# Side-chain swaps in a minibinder against a bacterial nucleotidyltransferase family protein

The target, a bacterial nucleotidyltransferase family protein: MSARIEIPHDRIAEFCQRWRVRKMALFGSVIRDDFTPESDVDVLVEFRIGWNPGLRFFGEMPDELSQILSRKVDLNTAQDLSPYFRQEVLDEAEVIYDQA

The starting binder, 90 residues long: SVVERIEKKLKELKKLLKKSDSKKKLEENKPEFRKLFDEIHEDLQEFREILKQAYKQADEELLNAYNSLQDEYQDAFKVKESKVEKFKNQ

The predicted pose of the binder on its target:
């Protein structure tokens, strides 16, 4: 389970600090064999406690991250994952930023 | 609307939770729980696509509705899991 795209870790860290993301991971096809040039990059974020980007979560934030990763980003929180598969997705996800 | 569709299915889910008042009933209703949770999840994913379009219009009403429905959905799942744990020891 490893990313099928290049991860610019310095740019990711700067992004996460500005958006108050404490943890970012990749999941879905980008860490599997079925990733294609046309695939969106599924990104999972955990925000600092008590913080919420509001509507920017659906526009500005994923657009900026898409520029950093050079691919269309589908931005998610754990709550957005099916509760039936959530833990499995979290366990398999490749962490690319962790504030700790 | 997607909101009305989710609200209707959440009412169905709450009825299913109420009638699942024993280990036997909870187990018998397992496929119906899975179906309803999956359907609502897909409807919530559709709603997320609507919110991506609403970003440019700054539609806070839709965002509030999405968050409220998500909370209700997640709470329903927690209640179902609580019943699973409670009846496991019976």
């Amino acid at each position: 389970m490893s990313a099928r795209i290049e991860i610019p870790h310095d740019r990711i860290a700067e992004f996460c600090q500005r958006w108050r993301v404490r943890k970012m991971a990749l999941f879905g096809s980008v860490i599997r064999d079925d990733f294609t040039p046309e695939s969106d990059v599924d990104v999972l974020v955990e925000f600092r406690i008590g913080w919420n980007p509001g509507l920017r979560f659906f526009g500005e934030m994923p657009d900026e991250l898409s520029q950093i990763l050079s691919r269309k980003v589908d931005l998610n929180t754990a709550q957005d994952l099916s509760p039936y598969f959530r833990q499995e997705v979290l366990d398999e996800a490749e962490v690319i930023y962790d504030q700790a | 609307s997607v909101v009305e569709r989710i609200e209707k299915k959440l009412k169905e889910l709450k009825k299913l939770l109420k009638k699942s008042d024993s280990k036997k009933k909870l187990e018998e209703n397992k496929p119906e729980f899975r179906k309803l949770f999956d359907e609502i999840h897909e409807d919530l994913q559709e709603f997320r696509e609507i919110l991506k379009q609403a970003y440019k219009q700054a539609d806070e009403e839709l965002l509030n509705a999405y968050n409220s429905l998500q909370d209700e959905y997640q709470d329903a799942f927690k209640v179902k899991e609580s019943k699973v744990e409670k009846f496991k020891n019976q």

All structures and outcomes here came from prediction rather than measurement.

The target site had a hydrophobic patch around L55 and F58, an acidic middle at D74 and D80, and a pair of rings at P83 and Y84. The starting binder covered the patch with L51, K52, Y55, L63 and Y66, reached both acids with R48, and met the rings with R34, F37, Y73 and F77. These residues came from its second and third helices and the loop between them.

## R to V at position 48, E to Q at position 60, L to K at position 63

Predicted affinity fell far below that of the start. In helix 2, binder R48 had formed salt bridges with target D74 and D80. In helix 3, binder E60 and L63 had both touched target L55. The variant had no reliable docked structure. Losing the salt bridges and placing a charge against a hydrophobic patch were both plausible causes.

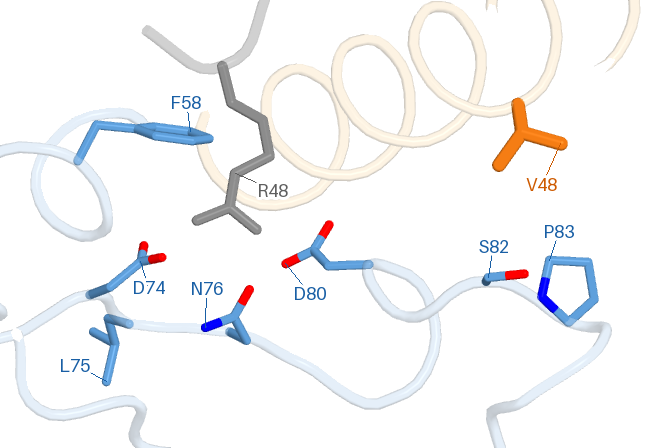
R (gray) to V (orange) at position 48, overlaid on the earlier pose, with target F58, D74 and D80 in blue. In every panel, a dashed line is a polar contact in that particular model; the description keeps to bonds found in a majority of the models.

## L to W at position 63

This swap was predicted to weaken binding severely. The helix 3 leucine had nestled against target G54, L55 and F58, and with tryptophan the binder could not be placed with confidence. The large indole ring probably did not fit there.

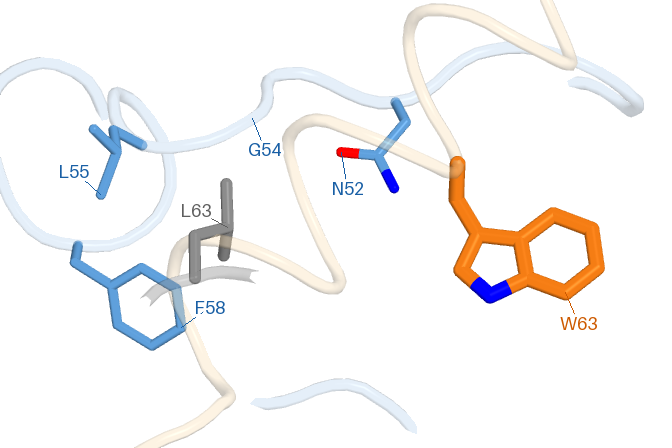
L to W at position 63, overlaid on the earlier pose, near target G54, L55 and F58.

## K to F at position 52, E to M at position 60, D to L at position 71

The variant came out far behind in the prediction. Binder K52 had lain along target F58 and paired with target D74, while binder E60 touched target L55 and binder D71 grazed target Q79. Three charged side chains became hydrophobic together, and no dependable complex emerged to suggest which mattered.

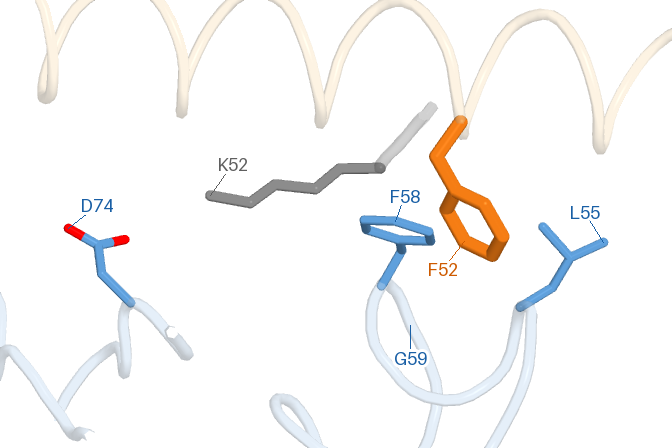
K to F at position 52, with target F58 and D74.

## A to Q at position 54

Predicted affinity rose sharply, and this variant became the running best. Neither side chain at this loop position kept a steady contact with the target. Nearby, binder Y55 gained packing against target F58 and left target E60, while the binder's own E60 left target L55. The loop may have settled differently, making the benefit indirect.

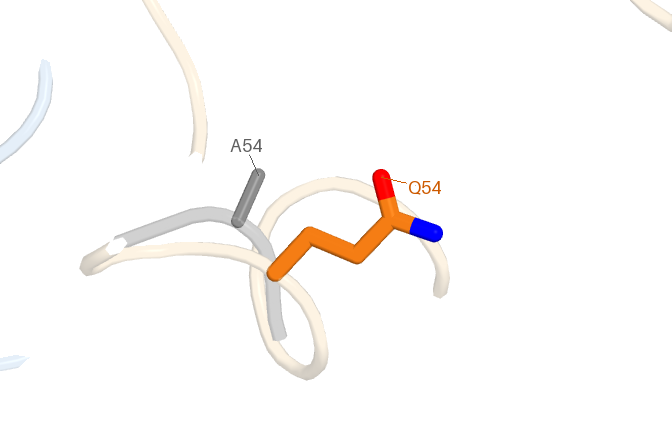
A to Q at position 54, with no target residue near enough to draw.

## R to K at position 48

Lysine scored below the running best. It kept the salt bridge to target D80 and the hydrogen bond to the target's L75 backbone, and added contacts with target F58 and N76, but lost the bridge to D74. Arginine's broad guanidinium group may have spanned two acids more easily than a single amine could.

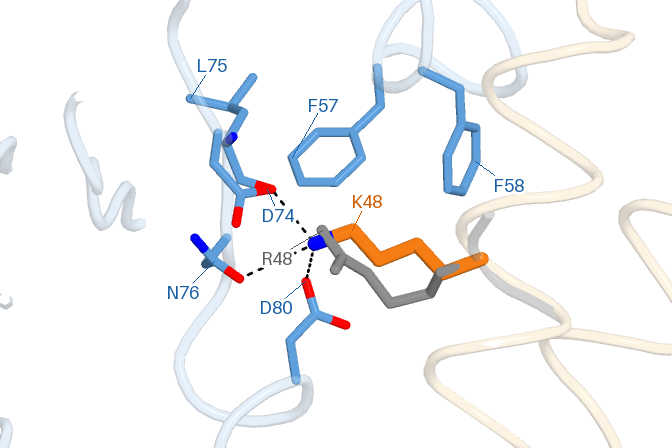
R to K at position 48, with target D74, N76 and D80.

## R to K at position 34

Predicted affinity fell with this helix 2 swap. Both side chains rested against target Y84, so the contacts did not explain the loss. One possibility is that arginine's flat end suited the aromatic ring better.

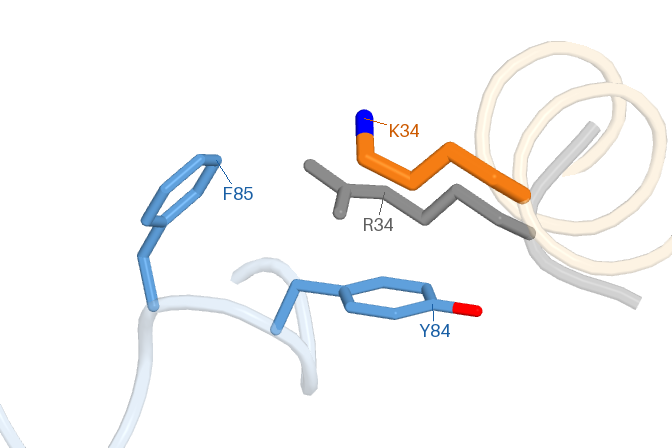
R to K at position 34, beside target Y84 and F85.

## F to L at position 33

The variant came out ahead in the prediction, and L33 joined Q54 in the running best. The helix 2 phenylalanine had only brushed target Y84, and leucine made no lasting target contact. The contacts left the gain unexplained, although a smaller side chain might have eased packing within the binder.

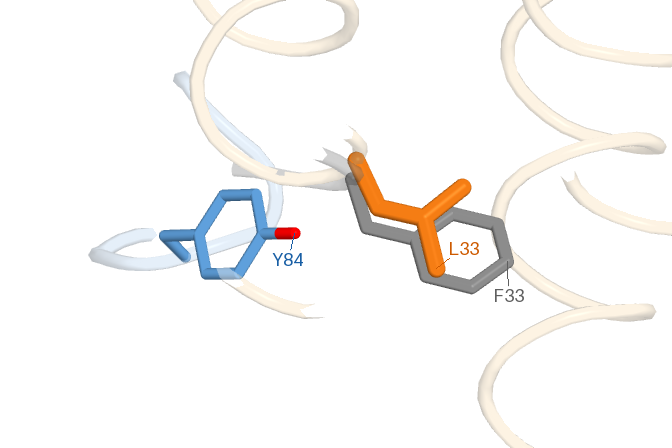
F to L at position 33, near target Y84.

## Y to W at position 55

This variant scored far below the running best. The loop tyrosine had lain against target F58 and G59, and the tryptophan variant gave no trustworthy binding arrangement. The larger ring was apparently hard to accommodate in this particular sequence, for reasons the contacts could not show.

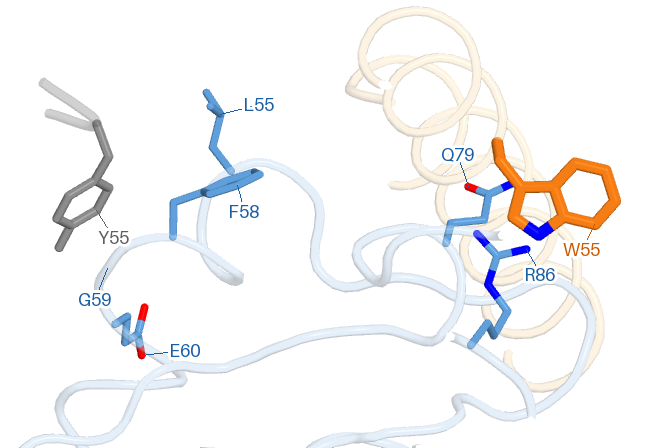
Y to W at position 55, overlaid on the earlier pose, with target F58, G59 and E60.

## L to F at position 51

Predicted affinity dropped steeply. Binder L51 had pressed against target F58 from helix 2, and phenylalanine left the docking uncertain. Both side chains are hydrophobic, so the trouble was probably the ring's size and rigid shape.

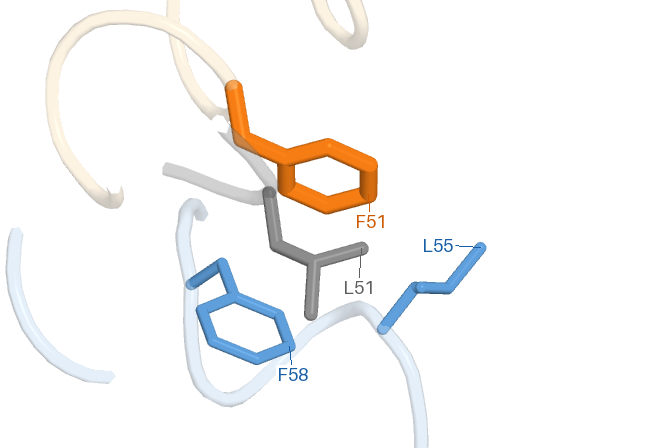
L to F at position 51, with target L55 and F58.

## R to K at position 34, R to K at position 48, Q to R at position 70

Together these swaps were predicted to weaken binding greatly. Binder K34 still touched target Y84, and binder K48 kept the salt bridge to target D74 but not D80. That acid paired instead with the new R70 on helix 3, where glutamine had made only glancing contact. Binder Q74 also gained a hydrogen bond to the target's L81 backbone. Each lysine had already scored lower alone, so the effect of R70 remained unknown.

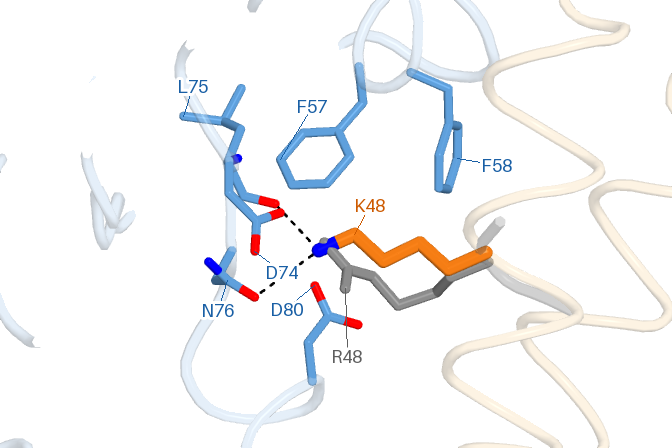
R to K at position 48, one of this variant's swaps, with target F58, D74 and D80.

## R to K at position 48, Y to F at position 55, F to A at position 77

This combination finished far behind in the prediction, and no convincing complex was modelled. Besides altering the charged group facing the target's acids, it removed the loop tyrosine's hydroxyl and the helix 3 ring that had covered target P83 and Y84. Losing that ring could have been costly, but no variant tested it alone.

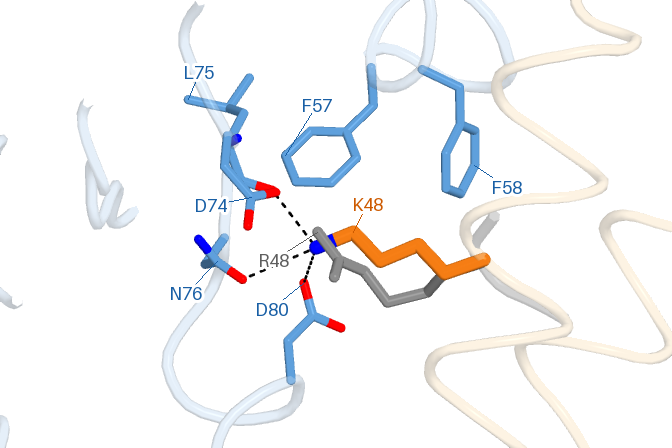
R to K at position 48, shown with target D74, L75 and D80.

## R to K at position 48, with L33 in place

The swap again scored below the running best. As before, lysine held target D80 and gained packing on target F58 but gave up D74. The change at binder position 33 had evidently not altered that trade.

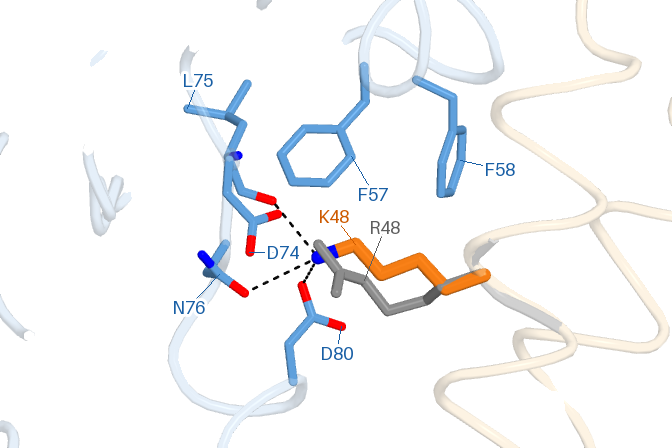
R to K at position 48, among target F58, D74 and D80.

## Y to I at position 55

A large fall in predicted affinity followed this swap, and the binder's placement became unreliable. Isoleucine is shorter than tyrosine and branches near the backbone, so it probably could not replace the flat ring lying over target F58 and G59.

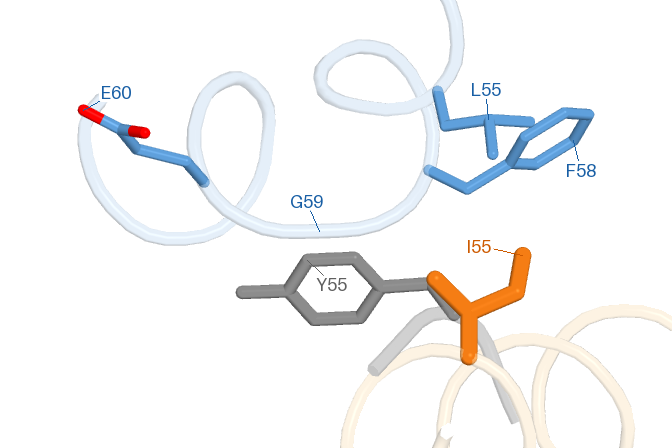
Y to I at position 55, near target F58 and G59.

## R to L at position 34

Leucine came out far behind in the prediction, although it still touched target Y84. Elsewhere, binder H41 lost its packing against target L81, and binder D71 gained a hydrogen bond to target Q79. Taken with the lysine result, this suggested that arginine helped seat the binder in a way that mere contact with Y84 did not.

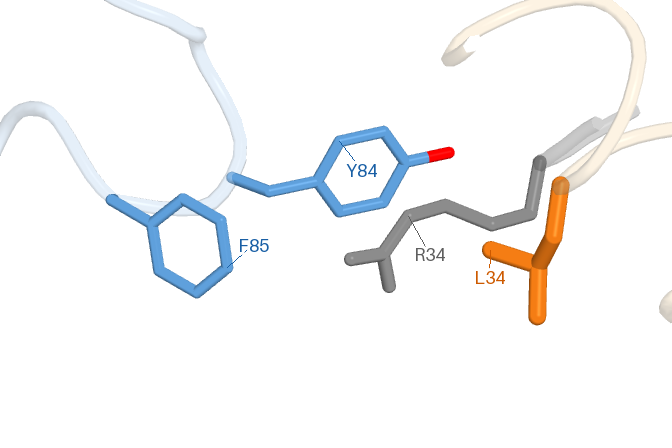
R to L at position 34, beside target Y84 and F85.

## E to A at position 42, R to K at position 48, Y to W at position 55

These swaps were predicted to strengthen binding, and all three passed into the running best. Binder W55 kept tyrosine's contacts with target F58 and G59 and extended to target R56 and E60. Binder K48 gained target F58 and held D80 but lost D74, while binder Q45 lost its hydrogen bond to the D80 backbone. Position 42, on helix 2, had no stable target contact before or after.

Both K48 and W55 had scored lower as single swaps. They may have accommodated each other around target F58, or alanine, which favors helices, may have steadied helix 2. The gain could be assigned only to the combination.

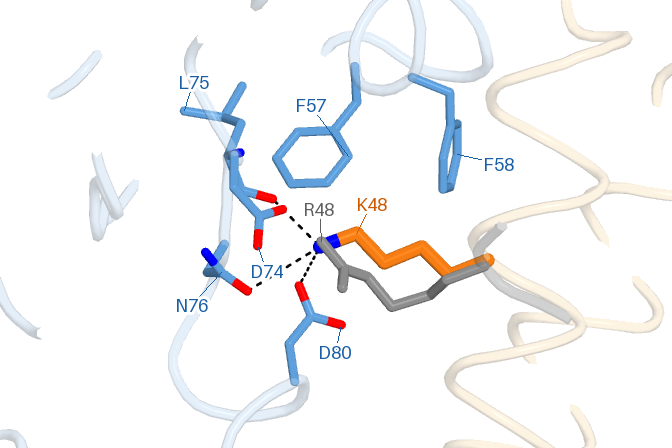
R to K at position 48, with target F58, L75, N76 and D80.

## E to D at position 60

Predicted affinity was essentially unchanged, and the running best kept its glutamate. Neither acid at this helix 3 position stayed in contact with the target, which probably explains why the shorter chain mattered little.

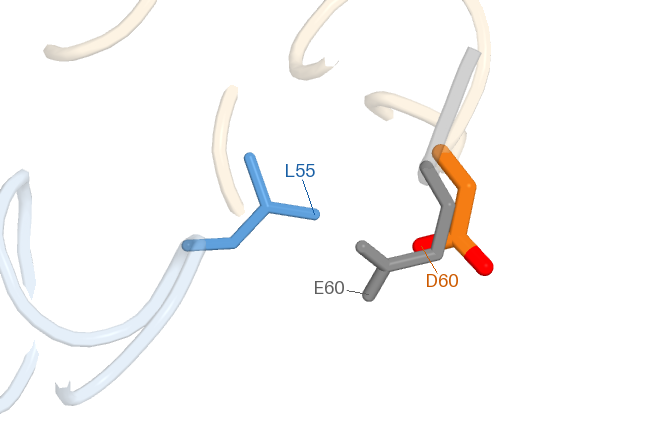
E to D at binder position 60, near target L55.

## R to W at position 34, K to R at position 48, Q to E at position 74

The variant scored far below the running best. Binder R48 regained target D74, and binder Q45 and Q70 gained hydrogen bonds to the target backbone. Binder W34 touched target Y84, but binder H41 lost target L81, as it had with leucine at 34. On helix 3, binder E74 formed a salt bridge with target R86 but lost glutamine's packing and backbone hydrogen bond at target Q79. The added salt bridges were evidently not enough, though no single swap could be blamed.

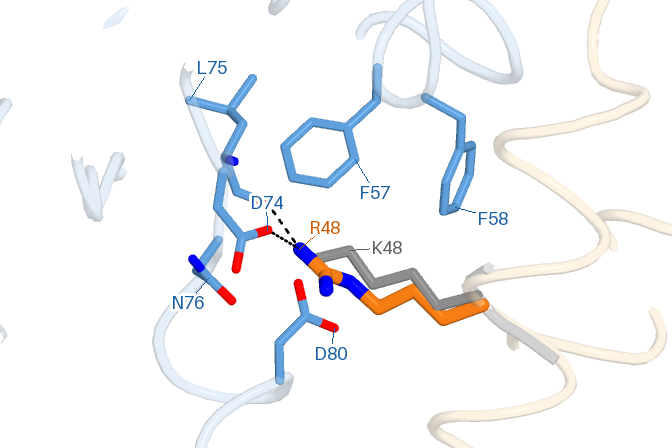
K to R at position 48, with target F58, D74 and D80.

## W to T at position 55

Threonine was predicted to weaken binding heavily. It retained only target F58, losing tryptophan's reach to target R56, G59 and E60. A small polar side chain probably left too much of this surface uncovered.

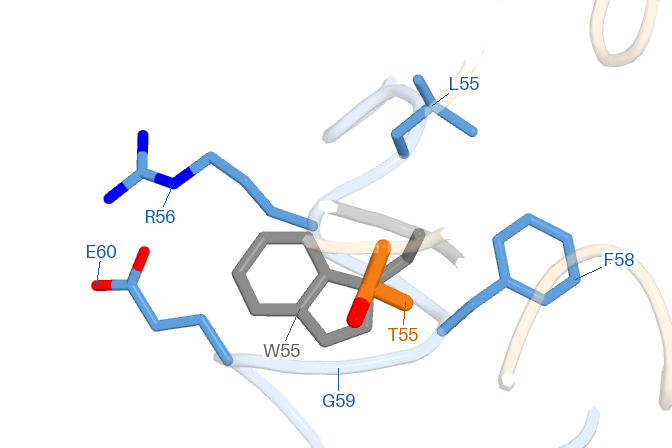
W to T at position 55, with target R56, F58, G59 and E60.

## The final design

The best design overall: SVVERIEKKLKELKKLLKKSDSKKKLEENKPELRKLFDEIHADLQEFKEILKQQWKQADEELLNAYNSLQDEYQDAFKVKESKVEKFKNQ

It scored far above the start and carried F to L at position 33, E to A at position 42, R to K at position 48, A to Q at position 54 and Y to W at position 55.

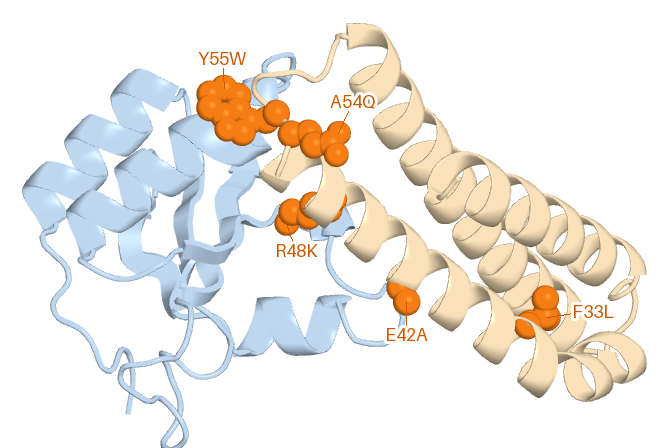
The final complex, with the target pale blue, the binder pale orange and the changed side chains as orange spheres.

## What this target wants from a binder

Around target L55 and F58, the predictions favored leucines at binder positions 51 and 63, where larger rings fared badly. Position 55 did best with a large aromatic side chain: tyrosine, or tryptophan when accompanied by A42 and K48. Isoleucine and threonine were strongly disfavored there.

Facing target D74 and D80, the best designs kept positive charges at binder positions 48 and 52. Arginine at 48 beat lysine in single swaps, although lysine belonged to the best combination. Variants lacking either charge fell far behind, but they also carried other swaps.

At target P83 and Y84, the predictions favored binder R34 over lysine or leucine. The best designs also kept the binder's aromatic F37, Y73 and F77 there, with binder Q74 hydrogen bonded to the target's Q79 backbone nearby, though none of these was tested alone.

Finally, the predictions favored binder Q54 and L33 even though neither held a steady target contact, so positions bordering the interface deserve attention too.